# Editing a minibinder against the tellurite resistance protein TerB

The starting design was a helical minibinder of 76 residues, modelled against TerB from Clostridiaceae. Its second helix lay along the target's C-terminal helices, with the binder's Val31, Phe35 and Leu38 in the middle and polar residues on either side. Its third helix ran past the target's Met118 and the loop from Phe125 to Asn129. All structures and binding outcomes here were computed, and none came from experiment.

Target sequence: MFINEFNKRESIIFINLVQALANADEVFAHSEQILIDDYIKELSLNNETIEKLTYESAIEELSSSTDRIKNILYFELLGLALADGSYDEKEIKLLDNIAYKLNIDNAKQQDFINYFKMTKNVNDFITMNPECKIKLLKETAMDLI

Starting design: GARRLLERALAEGWRLLAANSEERDNSEARVFRAFLRLALRNIDSMSDNDLRTTALIITRERRGLQRKFAARKAAQ

Structure prediction before any mutation:
Amino acid sequence: MFINEFNKRESIIFINLVQALANADEVFAHSEQILIDDYIKELSLNNETIEKLTYESAIEELSSSTDRIKNILYFELLGLALADGSYDEKEIKLLDNIAYKLNIDNAKQQDFINYFKMTKNVNDFITMNPECKIKLLKETAMDLI
Amino acid sequence: GARRLLERALAEGWRLLAANSEERDNSEARVFRAFLRLALRNIDSMSDNDLRTTALIITRERRGLQRKFAARKAAQ
Repeated sequence: MFINEFNKRESIIFINLVQALANADEVFAHSEQILIDDYIKELSLNNETIEKLTYESAIEELSSSTDRIKNILYFELLGLALADGSYDEKEIKLLDNIAYKLNIDNAKQQDFINYFKMTKNVNDFITMNPECKIKLLKETAMDLI
Repeated sequence: GARRLLERALAEGWRLLAANSEERDNSEARVFRAFLRLALRNIDSMSDNDLRTTALIITRERRGLQRKFAARKAAQ
């Protein structure tokens, strides 16, 4: 997980985009709110009022960030969408628009998708030491970003 | 030993990629190659169980990729 590379503004943008992704599913569960609250804690935003941004404003503001930050943001959102197993048309369209607006290289998009497919297969090996698994997967992701 | 199992799995993975150089720009090949590289980077810090399990993972991923490469050649 690479959200620790976000500055404060990028963290606020990320939270807003996670919310937009959750809302696109239309089946927003309280478990998704728990996830958002966990992100808020991890990003050290739990003592702050989180500014509400429209999707368009969030994307526009992110345009000044580095390519690495844009790649990380897309990677994290894609991972979230794929993790719930209900990657539907609305989430696909939203993520495709994000990738387009952020000018995410098409090869990068494919690499991230195929990375997450591989992680599902790796997670089938439940007897592997969790710390070793996380380290290998995280280092592999860093190489692709 | 367990280290030898992983070393063999790595060699077979690299051999598959070398034998299918036309797939160099294939995203699944790139992701697999990245995983092989990071498995090798971490080999000295792995327990015997992690060495064996990583070897099994690489073998499973290699076999899946091999089938996909073969299918692409058959469709040409």

Residues numbered above 100 belong to the target, and the rest to the binder. Each round began from the best design so far, and edits were carried forward only when they improved on it.

## Round 1: Ser27→Asp and Arg37→Met

In helix 2, Ser27 hydrogen-bonded to the backbone of Gln110 and Asp111 and to Asn114, while Arg37 formed a salt bridge with Asp143. Together the edits were predicted to destabilize the complex severely, and no reliable pose emerged. Placing a carboxylate beside Asp111 and removing the charge partner of Asp143 could each be costly.

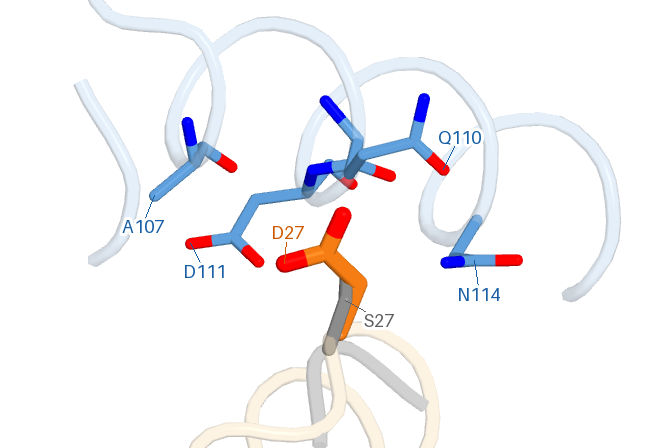
Ser27→Asp near the target's Gln110, Asp111 and Asn114, overlaid on the earlier pose, with the old side chain gray, the new one orange and target residues blue. These views use one predicted model apiece and draw its polar contacts as dashes; the description keeps to bonds found in a majority of the models.

## Round 2: Phe35→Trp

Phe35, midway along helix 2, rested against the target's Met118 and Leu136. Predicted affinity fell sharply, and the binder could not be placed with confidence. The larger indole may not fit the space between these hydrophobic side chains.

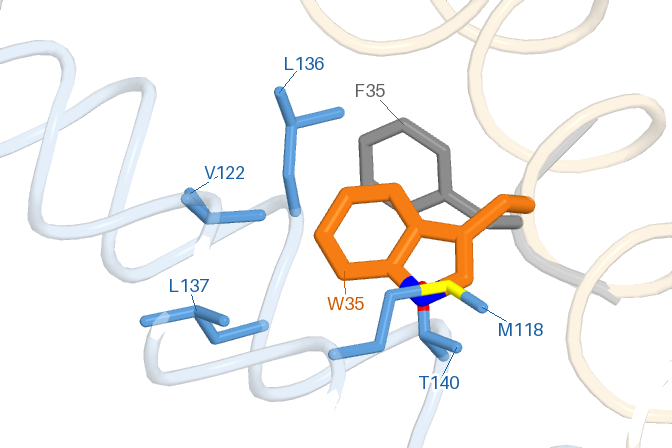
Phe35→Trp among the target's Met118, Val122 and Leu136.

## Round 3: Met46→Leu and Glu61→Ser

Met46, in the loop before helix 3, touched Cys132 and Leu136. Glu61, in helix 3, lay against Met118 and hydrogen-bonded to Asn121. The pair was predicted to be very harmful, leaving the binding mode uncertain. Both replacements are shorter and may fall short of those partners, though either could be responsible.

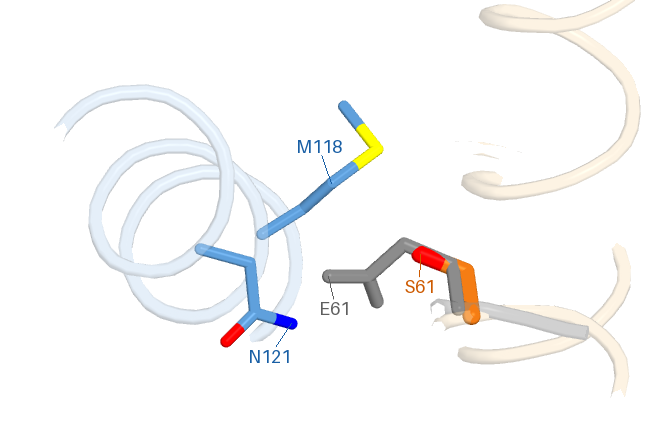
Glu61→Ser beside the target's Met118 and Asn121.

## Round 4: Phe35→Met

This edit put a flexible chain in place of the ring that met Met118 and Leu136. It was predicted to weaken binding greatly, and gave no dependable model. Since tryptophan also fared poorly, the site probably requires phenylalanine's shape as well as its hydrophobicity.

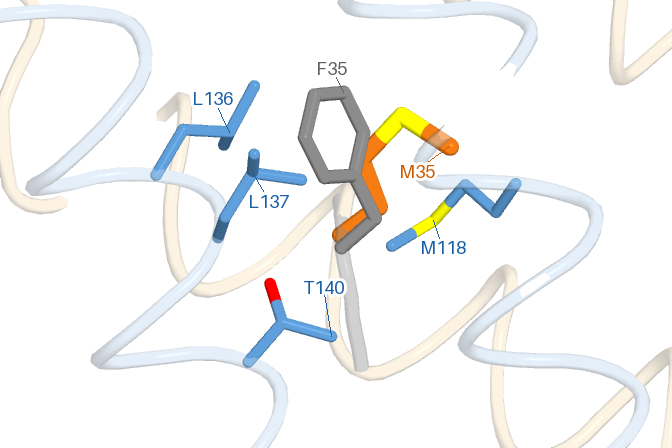
Phe35→Met near the target's Met118, Leu136 and Thr140.

## Round 5: Asn20→Ser

Asn20 sat in a binder loop, without consistent contact with TerB. Predicted affinity was essentially unchanged, and the edit was not kept. Serine made no lasting contact either, as might be expected of a small polar swap away from the interface.

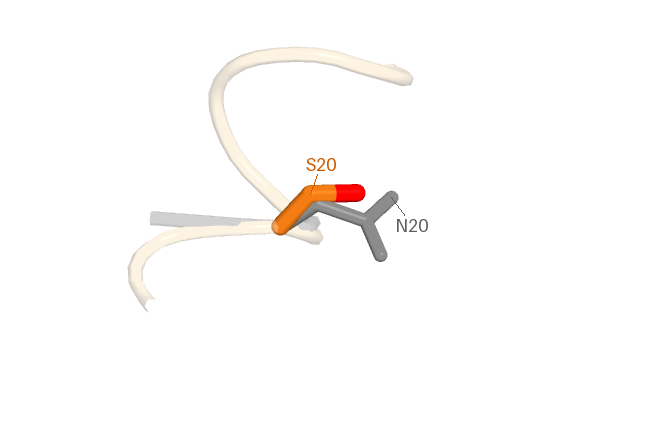
Asn20→Ser, with no target residue near enough to draw.

## Round 6: Asp50→Phe and Arg60→Lys

In helix 3, Asp50 hydrogen-bonded to the backbone of Asn129 and touched Cys132, while Arg60 paired with Asp124 and leaned on Phe125. Predicted affinity decreased steeply, with no trustworthy placement of the binder. Lysine keeps the charge whereas phenylalanine cannot replace the hydrogen bond, so position 50 is the likelier cause, although it was not changed alone.

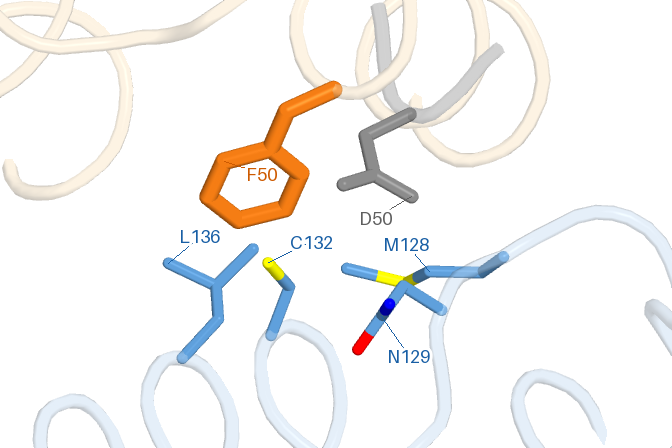
Asp50→Phe beside the target's Met128, Asn129 and Cys132.

## Round 7: Glu28→Phe and Arg30→Tyr

Early in helix 2, Glu28 lay against Asn114 and Arg30 formed a salt bridge with Asp111. The double edit was predicted to destabilize the complex markedly, and its pose was unresolved. Bulky aromatics probably suit this polar patch poorly, and tyrosine offers Asp111 no countercharge.

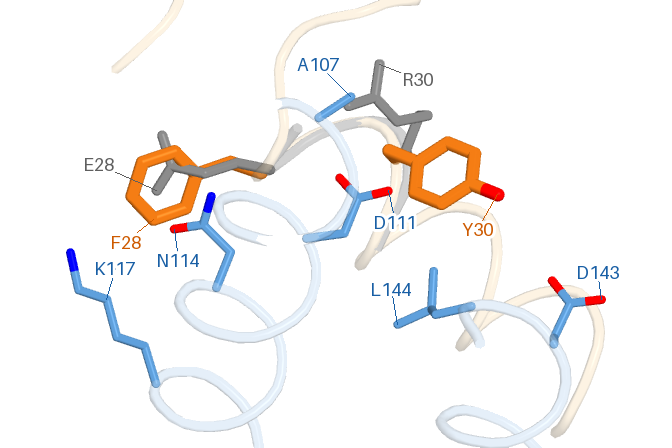
Glu28→Phe and Arg30→Tyr near the target's Asp111 and Asn114, overlaid on the earlier pose.

## Round 8: Ala34→Asn and Phe35→Lys

These neighbours in helix 2 faced hydrophobic target residues, Ala34 touching Leu144 and Phe35 touching Met118 and Leu136. Predicted affinity plunged, and no convincing arrangement was found. Burying an amide and a charge here is probably expensive. Losing Phe35 might suffice, so this says little about Asn34 itself.

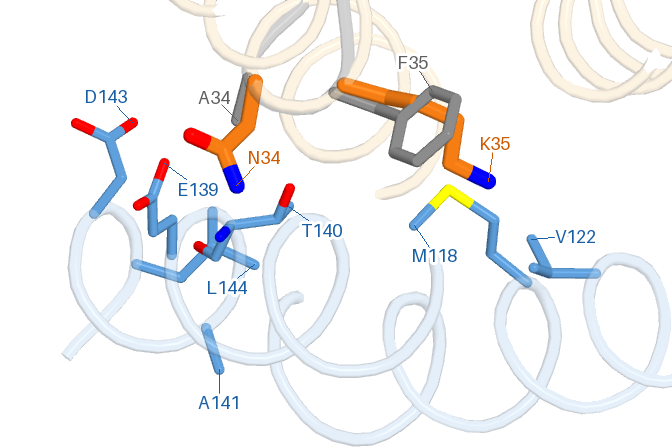
Ala34→Asn and Phe35→Lys near the target's Met118, Thr140 and Leu144, overlaid on the earlier pose.

## Round 9: Arg30→Ala and Leu56→Trp

Arg30 supplied the salt bridge to Asp111, and Leu56 in helix 3 lay against Phe125. The combination was predicted to be highly harmful, and the docking became uncertain. As in round 7, loss of the salt bridge may be the reason, but tryptophan could also crowd Phe125.

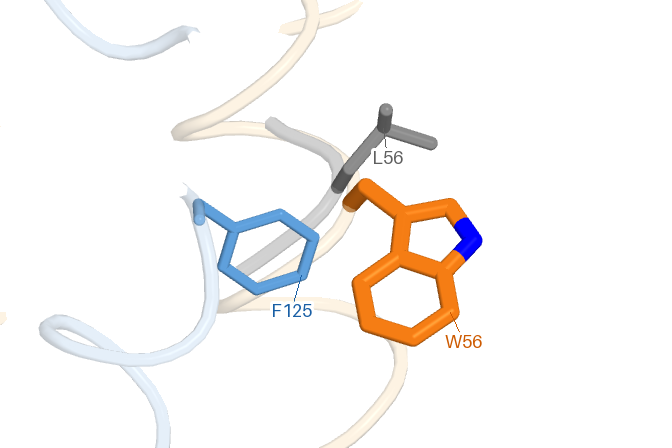
Leu56→Trp beside the target's Phe125.

## Round 10: Ser27→Leu

This time the serine that hydrogen-bonded to Gln110, Asp111 and Asn114 was changed alone. Leucine was predicted to weaken binding drastically, yielding no credible pose. It has no hydroxyl and, like the aspartate in round 1, is larger, which suggests a tight polar site.

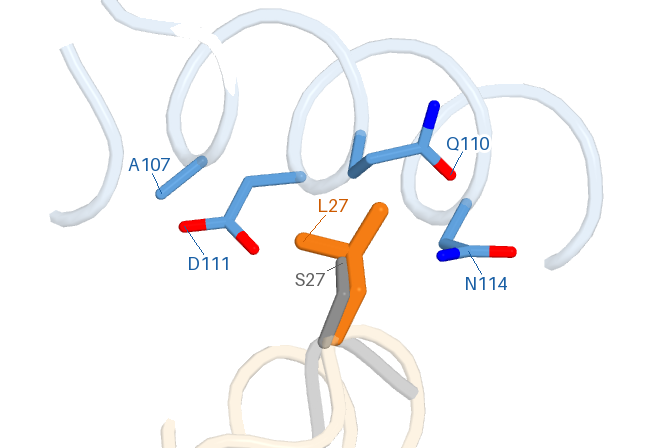
Ser27→Leu near the target's Gln110, Asp111 and Asn114, overlaid on the earlier pose.

## Round 11: Ile57→Leu and Glu61→Tyr

In helix 3, Ile57 sat against Val122 and Phe125, while Glu61 reached Met118 and Asn121. Predicted affinity decreased substantially. Leu57 kept isoleucine's partners and added Asn121. Tyr61 lay against Met118 and Asn121, hydrogen-bonding to the backbone of Met118 in place of glutamate's bond to Asn121. That exchange may matter, but the contacts do not explain so large a loss.

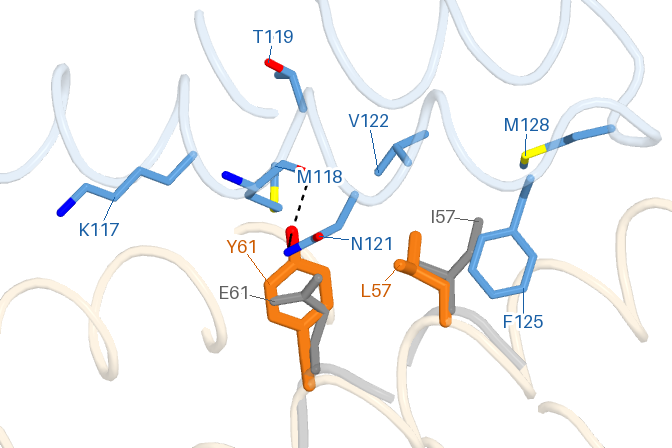
Ile57→Leu and Glu61→Tyr near the target's Met118, Asn121, Val122 and Phe125.

## Round 12: Thr54→Phe

Thr54, in helix 3, only grazed Met128 and Leu136. The edit was predicted to destabilize the complex profoundly, and the binder found no well-defined seat. The gap beside the threonine was presumably too narrow for a ring.

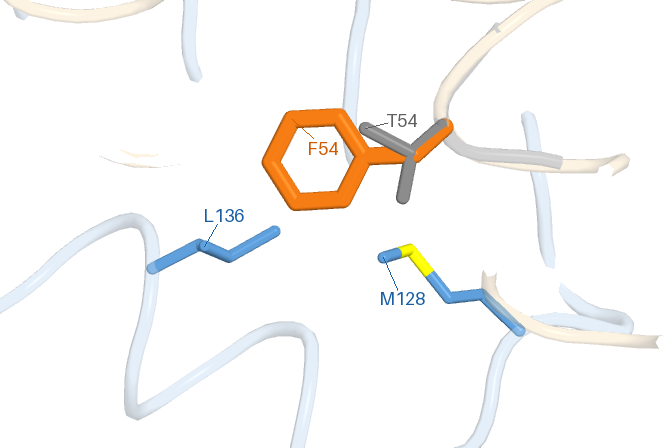
Thr54→Phe near the target's Met128 and Leu136, overlaid on the earlier pose.

## Round 13: Val31→Leu

Val31 in helix 2 nestled among Asp111, Asn114, Tyr115, Met118 and Leu144. Predicted affinity fell a long way, and the modelled pose was unreliable. In so enclosed a site, even one extra carbon may push the helix off the target.

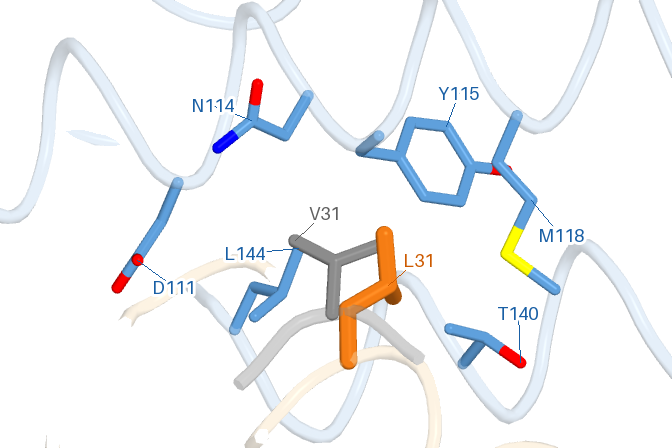
Val31→Leu among the target's Asn114, Tyr115, Met118 and Leu144.

## Round 14: Asp50→Thr and Ile57→Tyr

Asp50 bonded to the backbone of Asn129, and Ile57 met Val122 and Phe125. These edits were predicted to be very harmful, with no clear binding mode. Threonine may not reproduce the hydrogen bond, and tyrosine may be too bulky, but their effects cannot be separated.

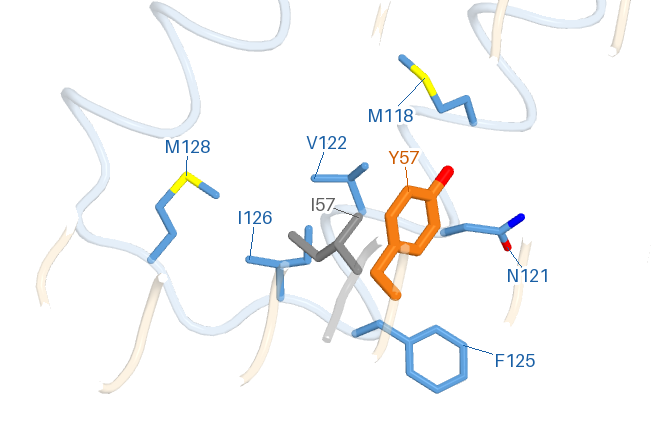
Ile57→Tyr near the target's Met118, Val122 and Phe125.

## Round 15: Thr53→Ala and Leu56→Glu

On successive turns of helix 3, Thr53 touched Phe125 and Met128, and Leu56 touched Phe125. The pair was predicted to strengthen binding, and both edits entered the best design so far. Ala53 retained only Met128, while Glu56 still lay against Phe125.

No new contact accounts for the gain. Alanine favors a helix more than threonine does and may ease crowding, while glutamate can rest its methylenes on the ring and leave its charge in solvent. Neither edit can be credited alone.

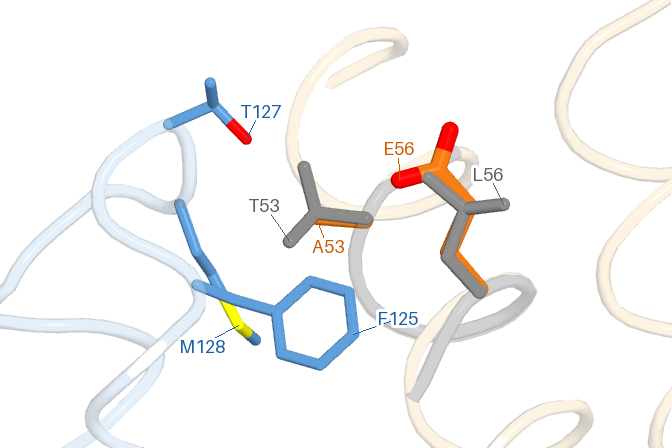
Thr53→Ala and Leu56→Glu beside the target's Phe125, Thr127 and Met128.

## Round 16: Leu38→Ala

Leu38 in helix 2 lay across Glu139, Thr140 and Asp143. Predicted affinity rose, and the edit was kept alongside the previous two. Ala38 touched only Glu139, but the binder's Ala34 now reached Thr140 and Asp143, and its Arg41 formed a salt bridge with Glu139. Removing a bulky hydrophobic group from this acidic surface probably let the helix settle closer.

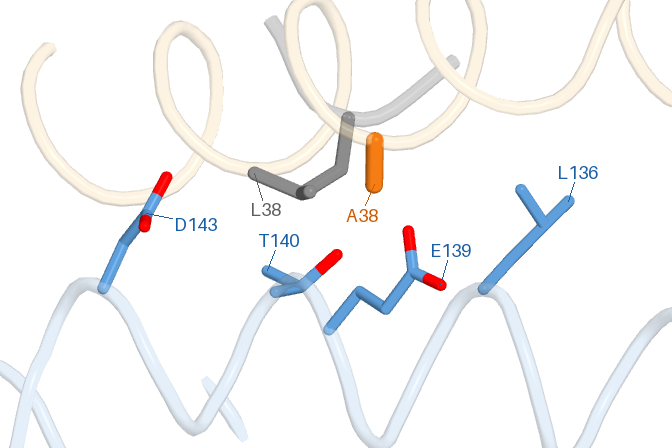
Leu38→Ala near the target's Glu139, Thr140 and Asp143.

## The final design

The best design overall carried Leu38→Ala, Thr53→Ala and Leu56→Glu. It had a confidently modelled interface and was predicted to bind far more strongly than the start.

Final design: GARRLLERALAEGWRLLAANSEERDNSEARVFRAFLRAALRNIDSMSDNDLRATAEIITRERRGLQRKFAARKAAQ

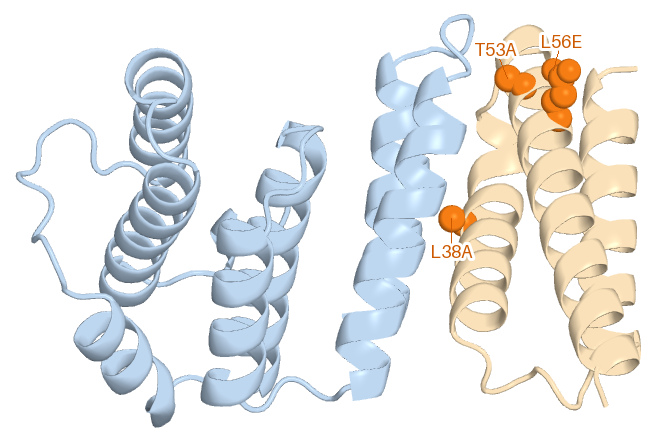
The final complex, with the target pale blue, the binder pale orange and the changed side chains as orange spheres.

## What TerB wants from a binder

The predictions favor a closely fitted hydrophobic centre, with the binder's Val31 beside the target's Tyr115, Met118 and Leu144, and Phe35 against Met118, Val122 and Leu136. At its polar edge they favor the small hydroxyl side chain of Ser27. Single replacements at each of these positions were predicted to be very harmful.

Around that centre, the models retain Arg30 paired with Asp111, Asp50 and Glu61 as hydrogen-bond partners for Asn129 and Asn121, and hydrophobic Met46 and Ile57. These were changed only in pairs, so their individual importance is less certain. The starting salt bridges from Arg37 to Asp143 and Arg60 to Asp124 were absent from the final model and appear dispensable.

Facing the acidic stretch from Glu139 to Asp143, the predictions favor small side chains, Ala34 and Ala38, with Arg41 supplying a countercharge. Near Phe125 and Met128 they favor Ala53 together with Glu56. Above all, they argue against adding bulk at positions 27, 31, 35 and 54, or trading polar contacts for aromatic rings.